Variants of a minibinder against lactoylglutathione lyase

The target is lactoylglutathione lyase from Alphaproteobacteria: MKPRLRHIALRVKDLEASATFYESVFGFERVGREEIPIGAAVYLSDGVINLALLNYYGQEGAASEGAADTAGTDHFGVQVDDIDAMREVIESSGGTFYFDLGDTRKGNFERKFKDPDGIVFDISHHGWLGTDSRRTEGESQ

The starting binder has 86 residues: PTAESLVDAYLKQYGAIDSKHKAGEITEDEFMDASSALHEEYMAIFKAHKELFVAMKYKDLKKMFLDVAESYGVEGEDLFHNFERF

Co-folded model of the target and the binder:
Amino acid sequence: MKPRLRHIALRVKDLEASATFYESVFGFERVGREEIPIGAAVYLSDGVINLALLNYYGQEGAASEGAADTAGTDHFGVQVDDIDAMREVIESSGGTFYFDLGDTRKGNFERKFKDPDGIVFDISHHGWLGTDSRRTEGESQ
Amino acid sequence: PTAESLVDAYLKQYGAIDSKHKAGEITEDEFMDASSALHEEYMAIFKAHKELFVAMKYKDLKKMFLDVAESYGVEGEDLFHNFERF
Repeated sequence: MKPRLRHIALRVKDLEASATFYESVFGFERVGREEIPIGAAVYLSDGVINLALLNYYGQEGAASEGAADTAGTDHFGVQVDDIDAMREVIESSGGTFYFDLGDTRKGNFERKFKDPDGIVFDISHHGWLGTDSRRTEGESQ
Repeated sequence: PTAESLVDAYLKQYGAIDSKHKAGEITEDEFMDASSALHEEYMAIFKAHKELFVAMKYKDLKKMFLDVAESYGVEGEDLFHNFERF
């Protein structure tokens, strides 16, 4: 299947205020949330794209090293069928492996890269919550 | 508890699982199950003490984590990112 853009992450200053903004303006649905020791995320979706809102509690995020406590676009994600084959394509094309996040056997897995300009992006074979391939946590198509 | 003591407890146990895997004592699937379960357990512990981690500068937190991992013979970069990234 052709790779499909399915995930966009934004760094925001106030998770609840931003989530309410996108819900009110565009009718996006809250499809999940997540916490880590130094941050939190709220996940929204229009049924096609997962829009992640991230706050790192003043720390740096994966795509914002050296720019702690900033708002802006953080990263994006593309759904692919074969994360190992796509890694080979990315690396042979000037992309650089960054790190894997989560367990390859679980629907929350993300493989992260930097493009030639240092822009962070993810690939996933399971997709993201609220998208047409992953409606709820743990669900896989 | 301190941030370092919690990280030490995590990485000590991860190092034990990692050592069994490298020695062929457990399969790849057994390693993935055990390490995932340990990660979930300690993620909950770390979040319950998030004030200890938020108070540290990112560079100091990363250095402390990687130094502790090295002391147990563990490759720490991916583990650190799984602890602190989305």

Helix 2 of the binder lies across the target's Glu35, Ile36 and Pro37, and makes polar contacts with target Asp103, Arg105 and Lys106. Helix 4 meets target Pro37, Ile38 and the stretch from Tyr98 to Gly102. The binder's last residue, Phe86, rests against the target's strands, and its backbone at Met56 hydrogen-bonds to target Gln59. Nothing here was measured at the bench: all structures and effects on binding are model predictions.

1. The edit p.Lys50Arg, in helix 2, leaves predicted affinity about the same. Lysine touches target Pro37. Arginine adds a salt bridge to target Glu35, hydrogen bonds to the backbone of Ile36 and Pro37, and contact with Tyr57, while binder Phe53 loses touch with Pro37. More contacts need not mean a better score, and the starting sequence remains the working design.

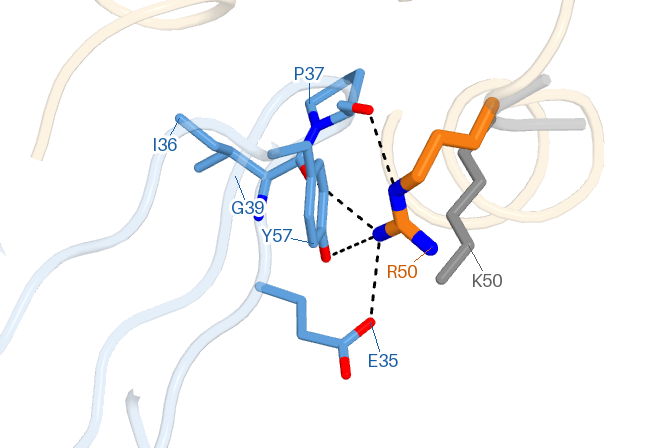
The p.Lys50Arg site, with the old side chain gray, the new one orange, and target Glu35, Ile36, Pro37 and Tyr57 blue. Dashes in these pictures mark polar contacts in a single prediction; the text goes by what most predictions agree on, which may be fewer bonds.

2. In helix 4, p.Asp78Asn brings a predicted gain. Aspartate only grazes target Phe99, whereas asparagine hydrogen-bonds to the backbone of target Asp100. The amide is similar in size to the carboxylate but can donate a hydrogen bond and carries no charge, which probably suits a place beside an acidic residue. This mutant becomes the working design.

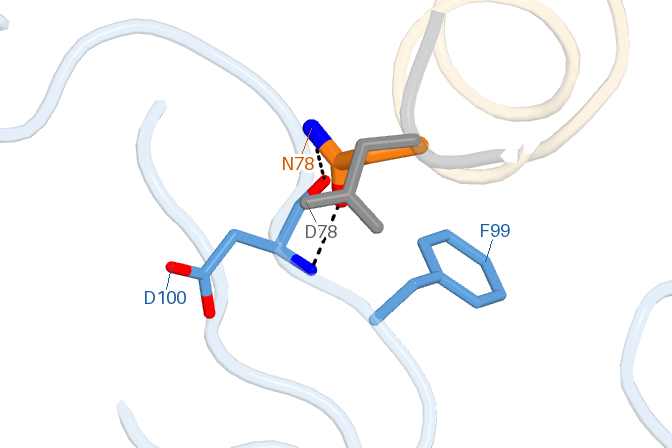
The p.Asp78Asn site with target Phe99 and Asp100.

3. With p.Glu84Phe, also in helix 4, predicted affinity increases. Glutamate lies against target Ile38, and the ring covers both Pro37 and Ile38, a nonpolar patch that is likely a poor home for a charge. Elsewhere, binder Lys62 gains a salt bridge to target Glu65 and binder Arg85 a hydrogen bond to the backbone of target Ala62. Binder Asp29 and Met32 lose contacts with target Arg105 and Asp103, respectively. The edit is carried forward.

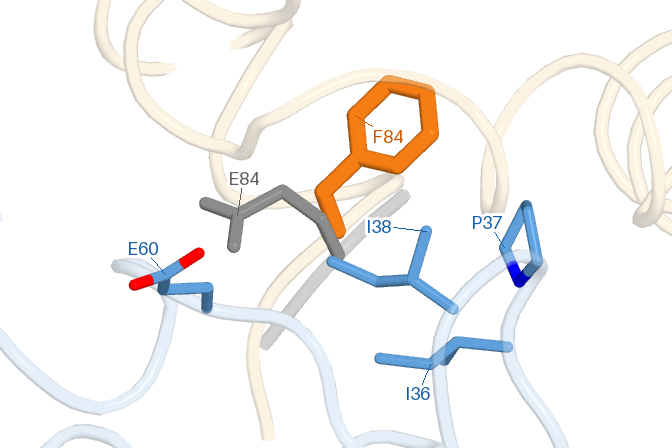
The p.Glu84Phe site with target Ile36, Pro37, Ile38 and Glu60.

4. The predicted effect of p.Met43Lys, in helix 2, is negative. Methionine rests on target Ile36 and Pro37, but lysine merely brushes Glu34 and Glu35, and binder Lys47 also comes away from Ile36 and Pro37. The nearby acids apparently cannot compensate for the lost hydrophobic cover, so Met43 stays.

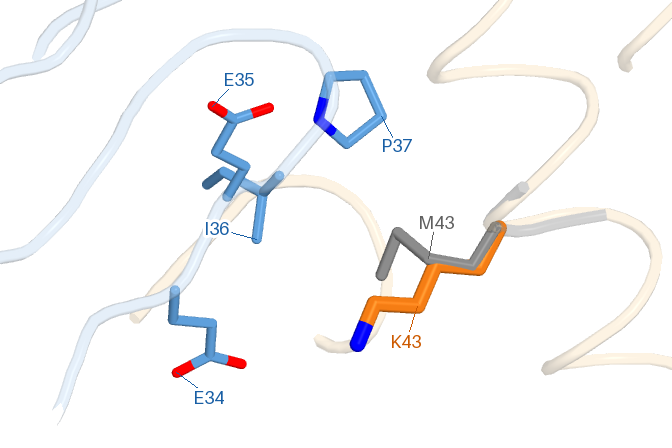
The p.Met43Lys site with target residues Glu34 to Pro37.

5. The p.Phe84Ile mutant scores level with the working design. Isoleucine keeps target Ile38 but does not reach Pro37, and binder Ser36 gains a hydrogen bond to target Asp103. This suggests that phenylalanine's advantage over glutamate owes more to being nonpolar than to being aromatic or reaching Pro37. The edit is not adopted.

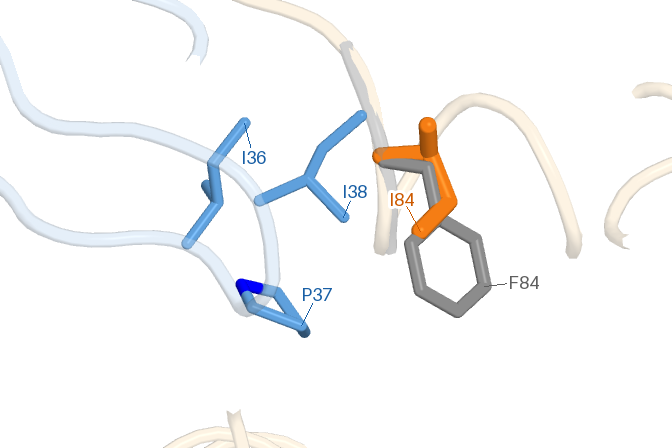
The p.Phe84Ile site with target Ile36, Pro37 and Ile38.

6. At the binder's C-terminus, p.Phe86Tyr has a neutral predicted effect. Either ring nestles among target Glu34, Ile36, Gly39, Ala40, Ala41, Leu54 and Tyr56. Tyrosine adds hydrogen bonds to the backbone of Gly39 and Ala40, while the bond from its own backbone to Tyr56 disappears. The new bonds may only repay that loss and the cost of stripping water from the hydroxyl. Phe86 is retained.

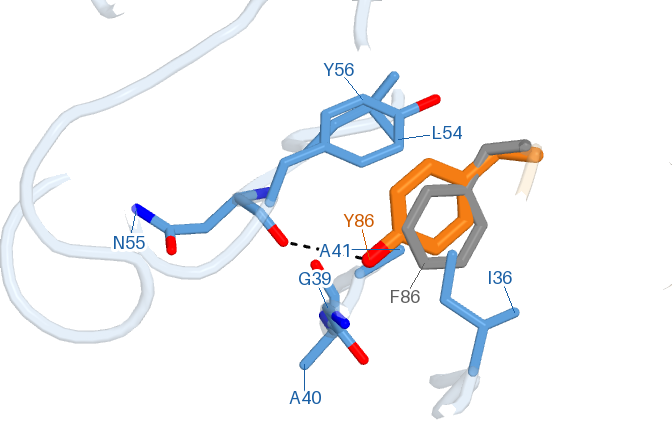
The p.Phe86Tyr site with target Ile36, Gly39, Ala40, Ala41, Leu54 and Tyr56.

7. The p.Phe84Met mutant scores above the working design and replaces it. Methionine touches target Pro37 and Ile38, just as phenylalanine does. Binder Ser36 gains its hydrogen bond to target Asp103, but that also happens with isoleucine, to no benefit. The contacts therefore do not explain the result, though a flexible nonpolar chain may fit the patch more closely.

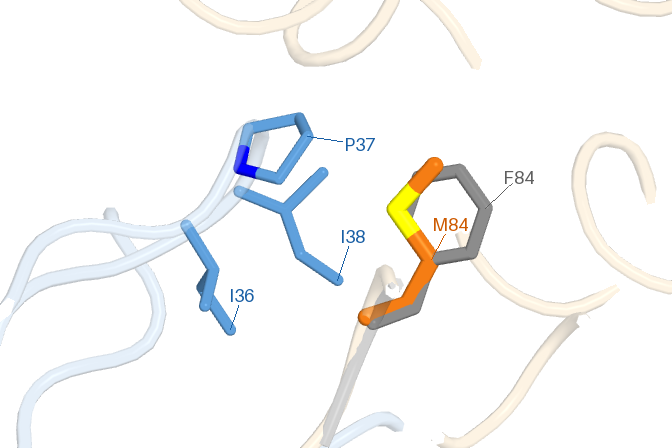
The p.Phe84Met site with target Ile36, Pro37 and Ile38.

8. In helix 4, p.His81Asp gives a predicted loss. Both side chains meet target Phe99, but only histidine hydrogen-bonds to target Glu65. Aspartate removes a donor and places a negative charge near that glutamate, which plausibly repels it. The working design keeps His81.

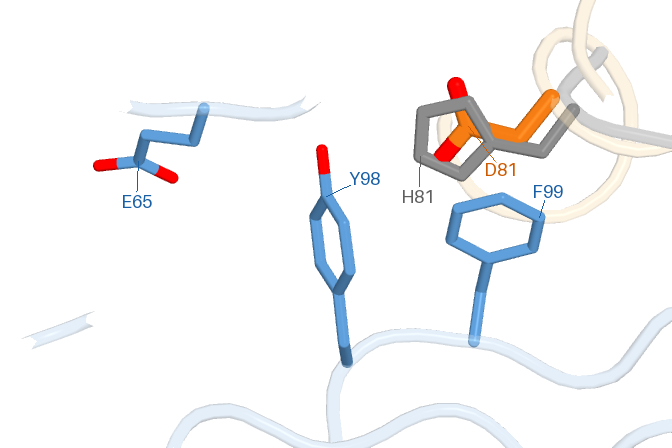
The p.His81Asp site with target Glu65, Tyr98 and Phe99.

9. With p.Val54Thr, late in helix 2, predicted affinity is essentially unchanged. Threonine preserves valine's contact with target Tyr57 and its backbone hydrogen bond to target Gln59, and also touches Ile38. The shared branched shape probably matters more here than polarity. Val54 remains.

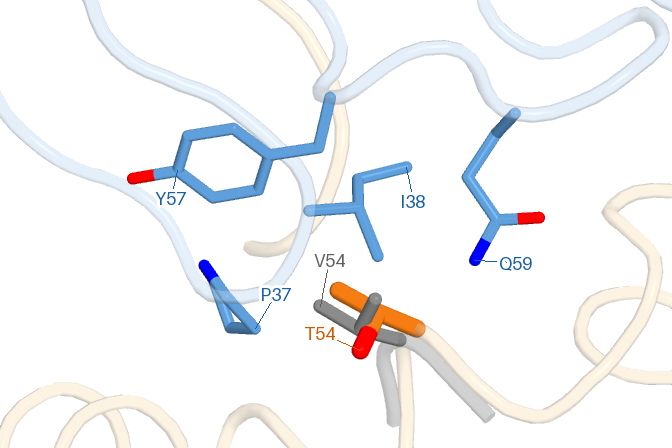
The p.Val54Thr site with target Pro37, Ile38, Tyr57 and Gln59.

10. For p.Lys47Val, in helix 2, the predicted effect is positive. Old and new side chains both lie against target Glu35, Ile36 and Pro37, so the contacts offer no clear reason. Valine may cover this largely nonpolar ridge with less loss of flexibility and no charge to accommodate. Val47 joins the working design.

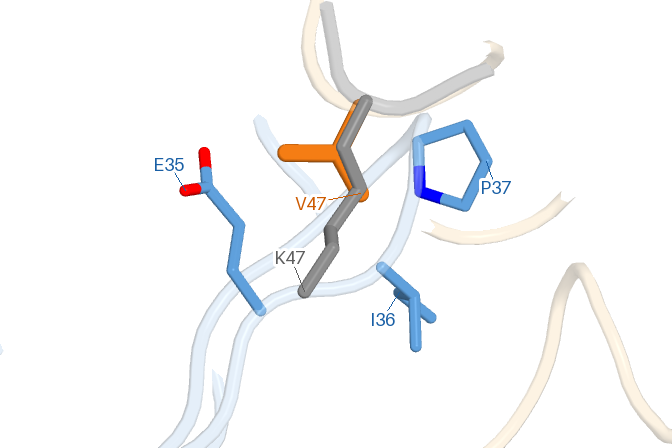
The p.Lys47Val site with target Glu35, Ile36 and Pro37.

11. With p.Asn82Tyr, in helix 4, predicted affinity decreases. Asparagine hydrogen-bonds to the backbone of target Asp100 and Gly102 and leans on Leu101. Tyrosine touches Leu101 and Gly102 but forms neither bond. Bulk seems a poor substitute for a short amide matched to the target backbone, and the edit is dropped.

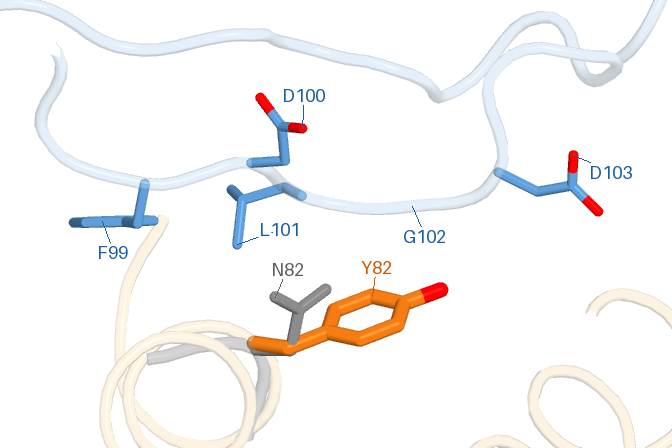
The p.Asn82Tyr site with target residues Phe99 to Asp103.

12. The p.Lys50Leu mutant scores below the working design. By this stage Lys50 forms a salt bridge with target Glu35 as well as touching Pro37. Leucine cannot make the bridge and hardly reaches Pro37, and binder His81 loses contact with target Tyr98. Since arginine is tolerated in mutant 1, the position appears to prefer a long, positive side chain. Lysine is kept.

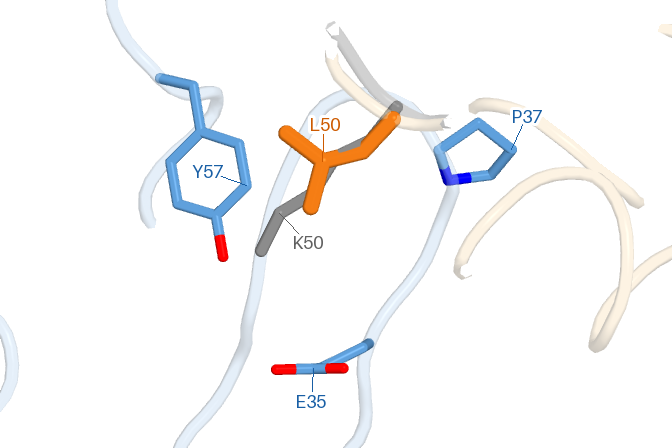
The p.Lys50Leu site with target Glu35, Pro37 and Tyr57.

13. The edit p.Asn82Glu produces a predicted loss. Glutamate still bonds to the backbone of target Gly102 but gives up Asp100 and Leu101. Binder Ser36, His81 and Arg85 also lose contacts with target Asp103, Tyr98 and Ala63, respectively, although binder Met32 now touches Asp103. Both replacements for Asn82 forfeit the bond to Asp100, suggesting that a well-placed amide donor matters. Asn82 stays.

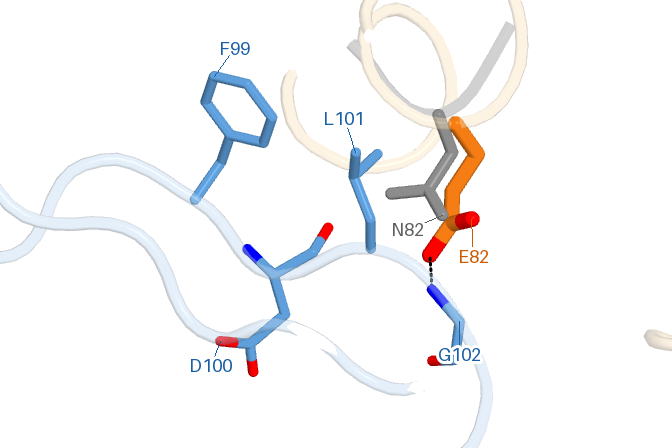
The p.Asn82Glu site with target residues Phe99 to Gly102.

14. In the binder's terminal loop, p.Arg85Met causes a large predicted loss. Arginine hydrogen-bonds to target Tyr98 and to the backbone of Ala62 and Ala63, while lying against Ala63 and Phe99. Methionine touches Ala62, Tyr98 and Phe99 without those bonds. Helix 2 changes too: binder Met32 and Asp33 release target Arg105, binder Ser36 trades target Asp103 for the backbone of Thr104, and binder His39 meets Thr104. Arginine's guanidinium group probably helps seat the whole binder, and it is retained.

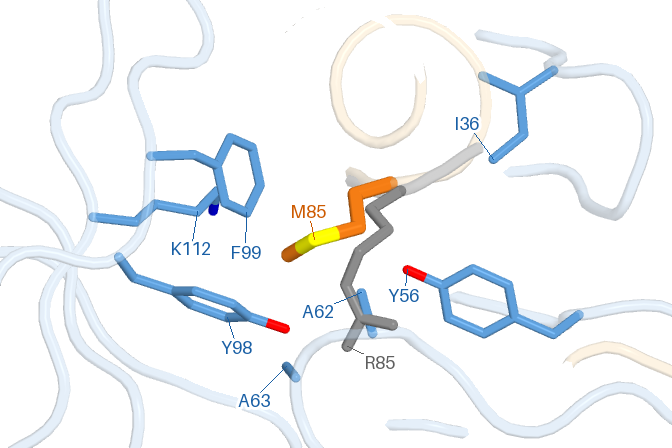
The p.Arg85Met site with target Ala62, Ala63, Tyr98 and Phe99.

15. The p.Arg85Pro mutant scores far below the working design. Proline lacks all of arginine's hydrogen bonds and sits instead against target Ile36 and Leu101. Binder Lys62, Asn78 and His81 lose their links to target Glu65, Asp100 and Tyr98, respectively, while binder Tyr58 picks up target Glu60. Proline's rigid backbone may contribute, but the methionine result points to the missing arginine as the main cause. The edit is discarded.

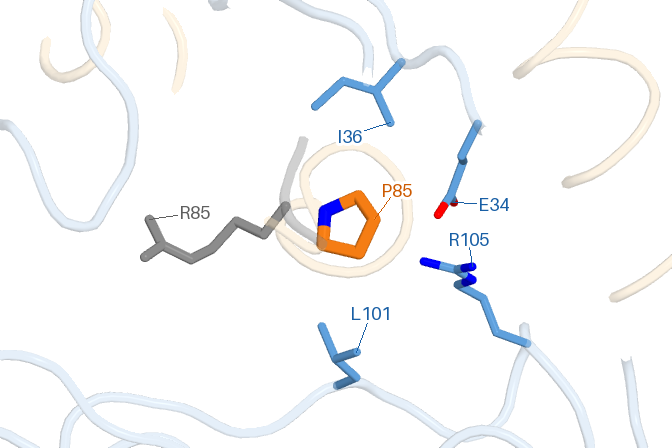
The p.Arg85Pro site, with the old binder laid onto the new pose, beside target Glu34, Ile36, Leu101 and Arg105.

16. In the loop before helix 3, p.Lys57Arg makes no appreciable difference to predicted affinity. Lysine only skims target Gln59 and Glu60, and arginine finds no lasting partner. A swap that preserves charge at the rim presumably has little to alter, and the working design stands.

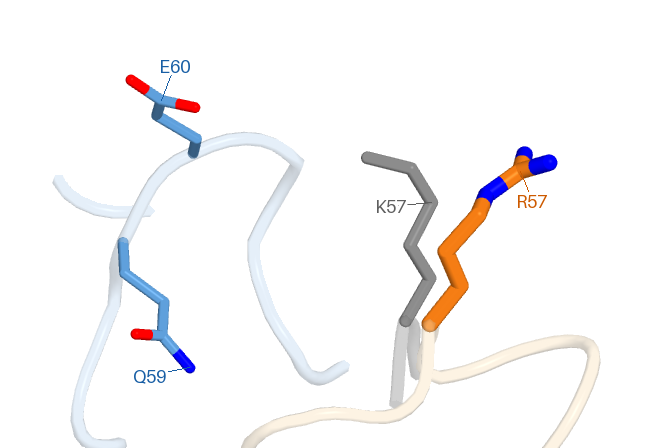
The p.Lys57Arg site with target Gln59 and Glu60.

17. The predicted effect of p.Tyr58Arg, in helix 3, is negative. Tyrosine fits against target Ile38, Gly61 and Ala62, with its backbone bonded to Gln59, whereas arginine contacts only Glu60. Binder Arg85 also loses its bonds to the backbone of target Ala62 and Ala63, so the ring may steady the target loop that Arg85 grips. Tyr58 remains.

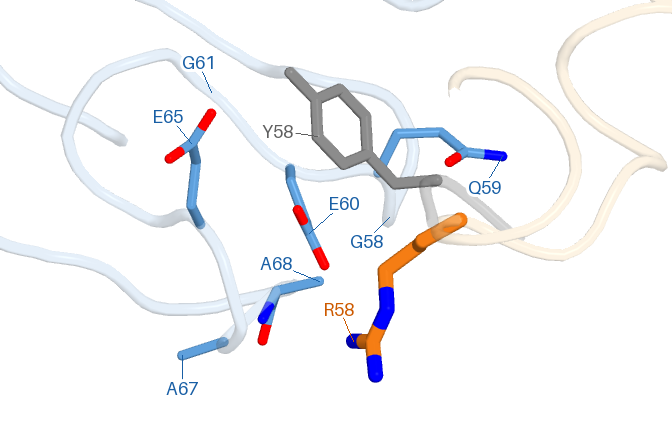
The p.Tyr58Arg site with target Gln59, Glu60, Gly61 and Glu65.

The best design of the series is mutant 10, which differs from the start by p.Lys47Val, p.Asp78Asn and p.Glu84Met. It scores far above the starting binder, and its interface is predicted with confidence.

Its sequence is: PTAESLVDAYLKQYGAIDSKHKAGEITEDEFMDASSALHEEYMAIFVAHKELFVAMKYKDLKKMFLDVAESYGVEGENLFHNFMRF

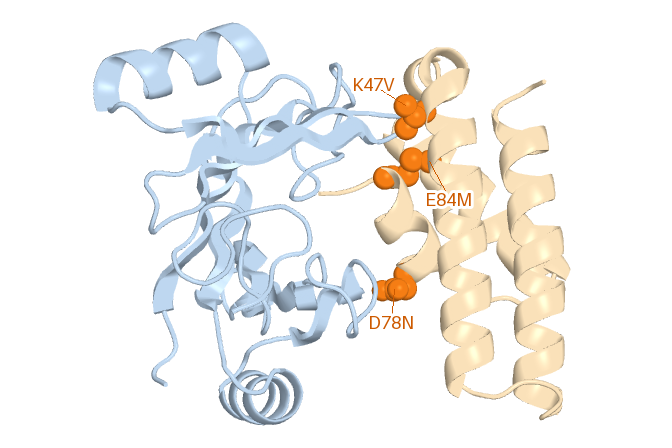
The final complex, with the target pale blue, the binder pale orange, and the side chains that differ from the start as orange spheres.

The predictions favor nonpolar cover for the target's Ile36, Pro37 and Ile38, supplied by binder Met43, Val47 and Met84, with the Tyr58 ring between Ile38 and the neighboring target loop. At binder position 86, phenylalanine and tyrosine fill the pocket on the strands about equally well, and position 54 accepts valine or threonine.

Around this core, they favor polar groups matched to specific partners. Binder Arg85, which links target Ala62 and Ala63 with Tyr98, is the costliest residue to replace among those tried. Asparagines at binder positions 78 and 82 suit the target backbone from Asp100 to Gly102, histidine at 81 suits the region by target Tyr98 and Phe99, and a long positive side chain at 50 suits target Glu35.

The predictions argue against lysine at binder position 43, glutamate at 84 or arginine at 58, against acids at 78, 81 and 82, and against exchanging the polar side chains at 50, 82 and 85 for hydrophobic ones.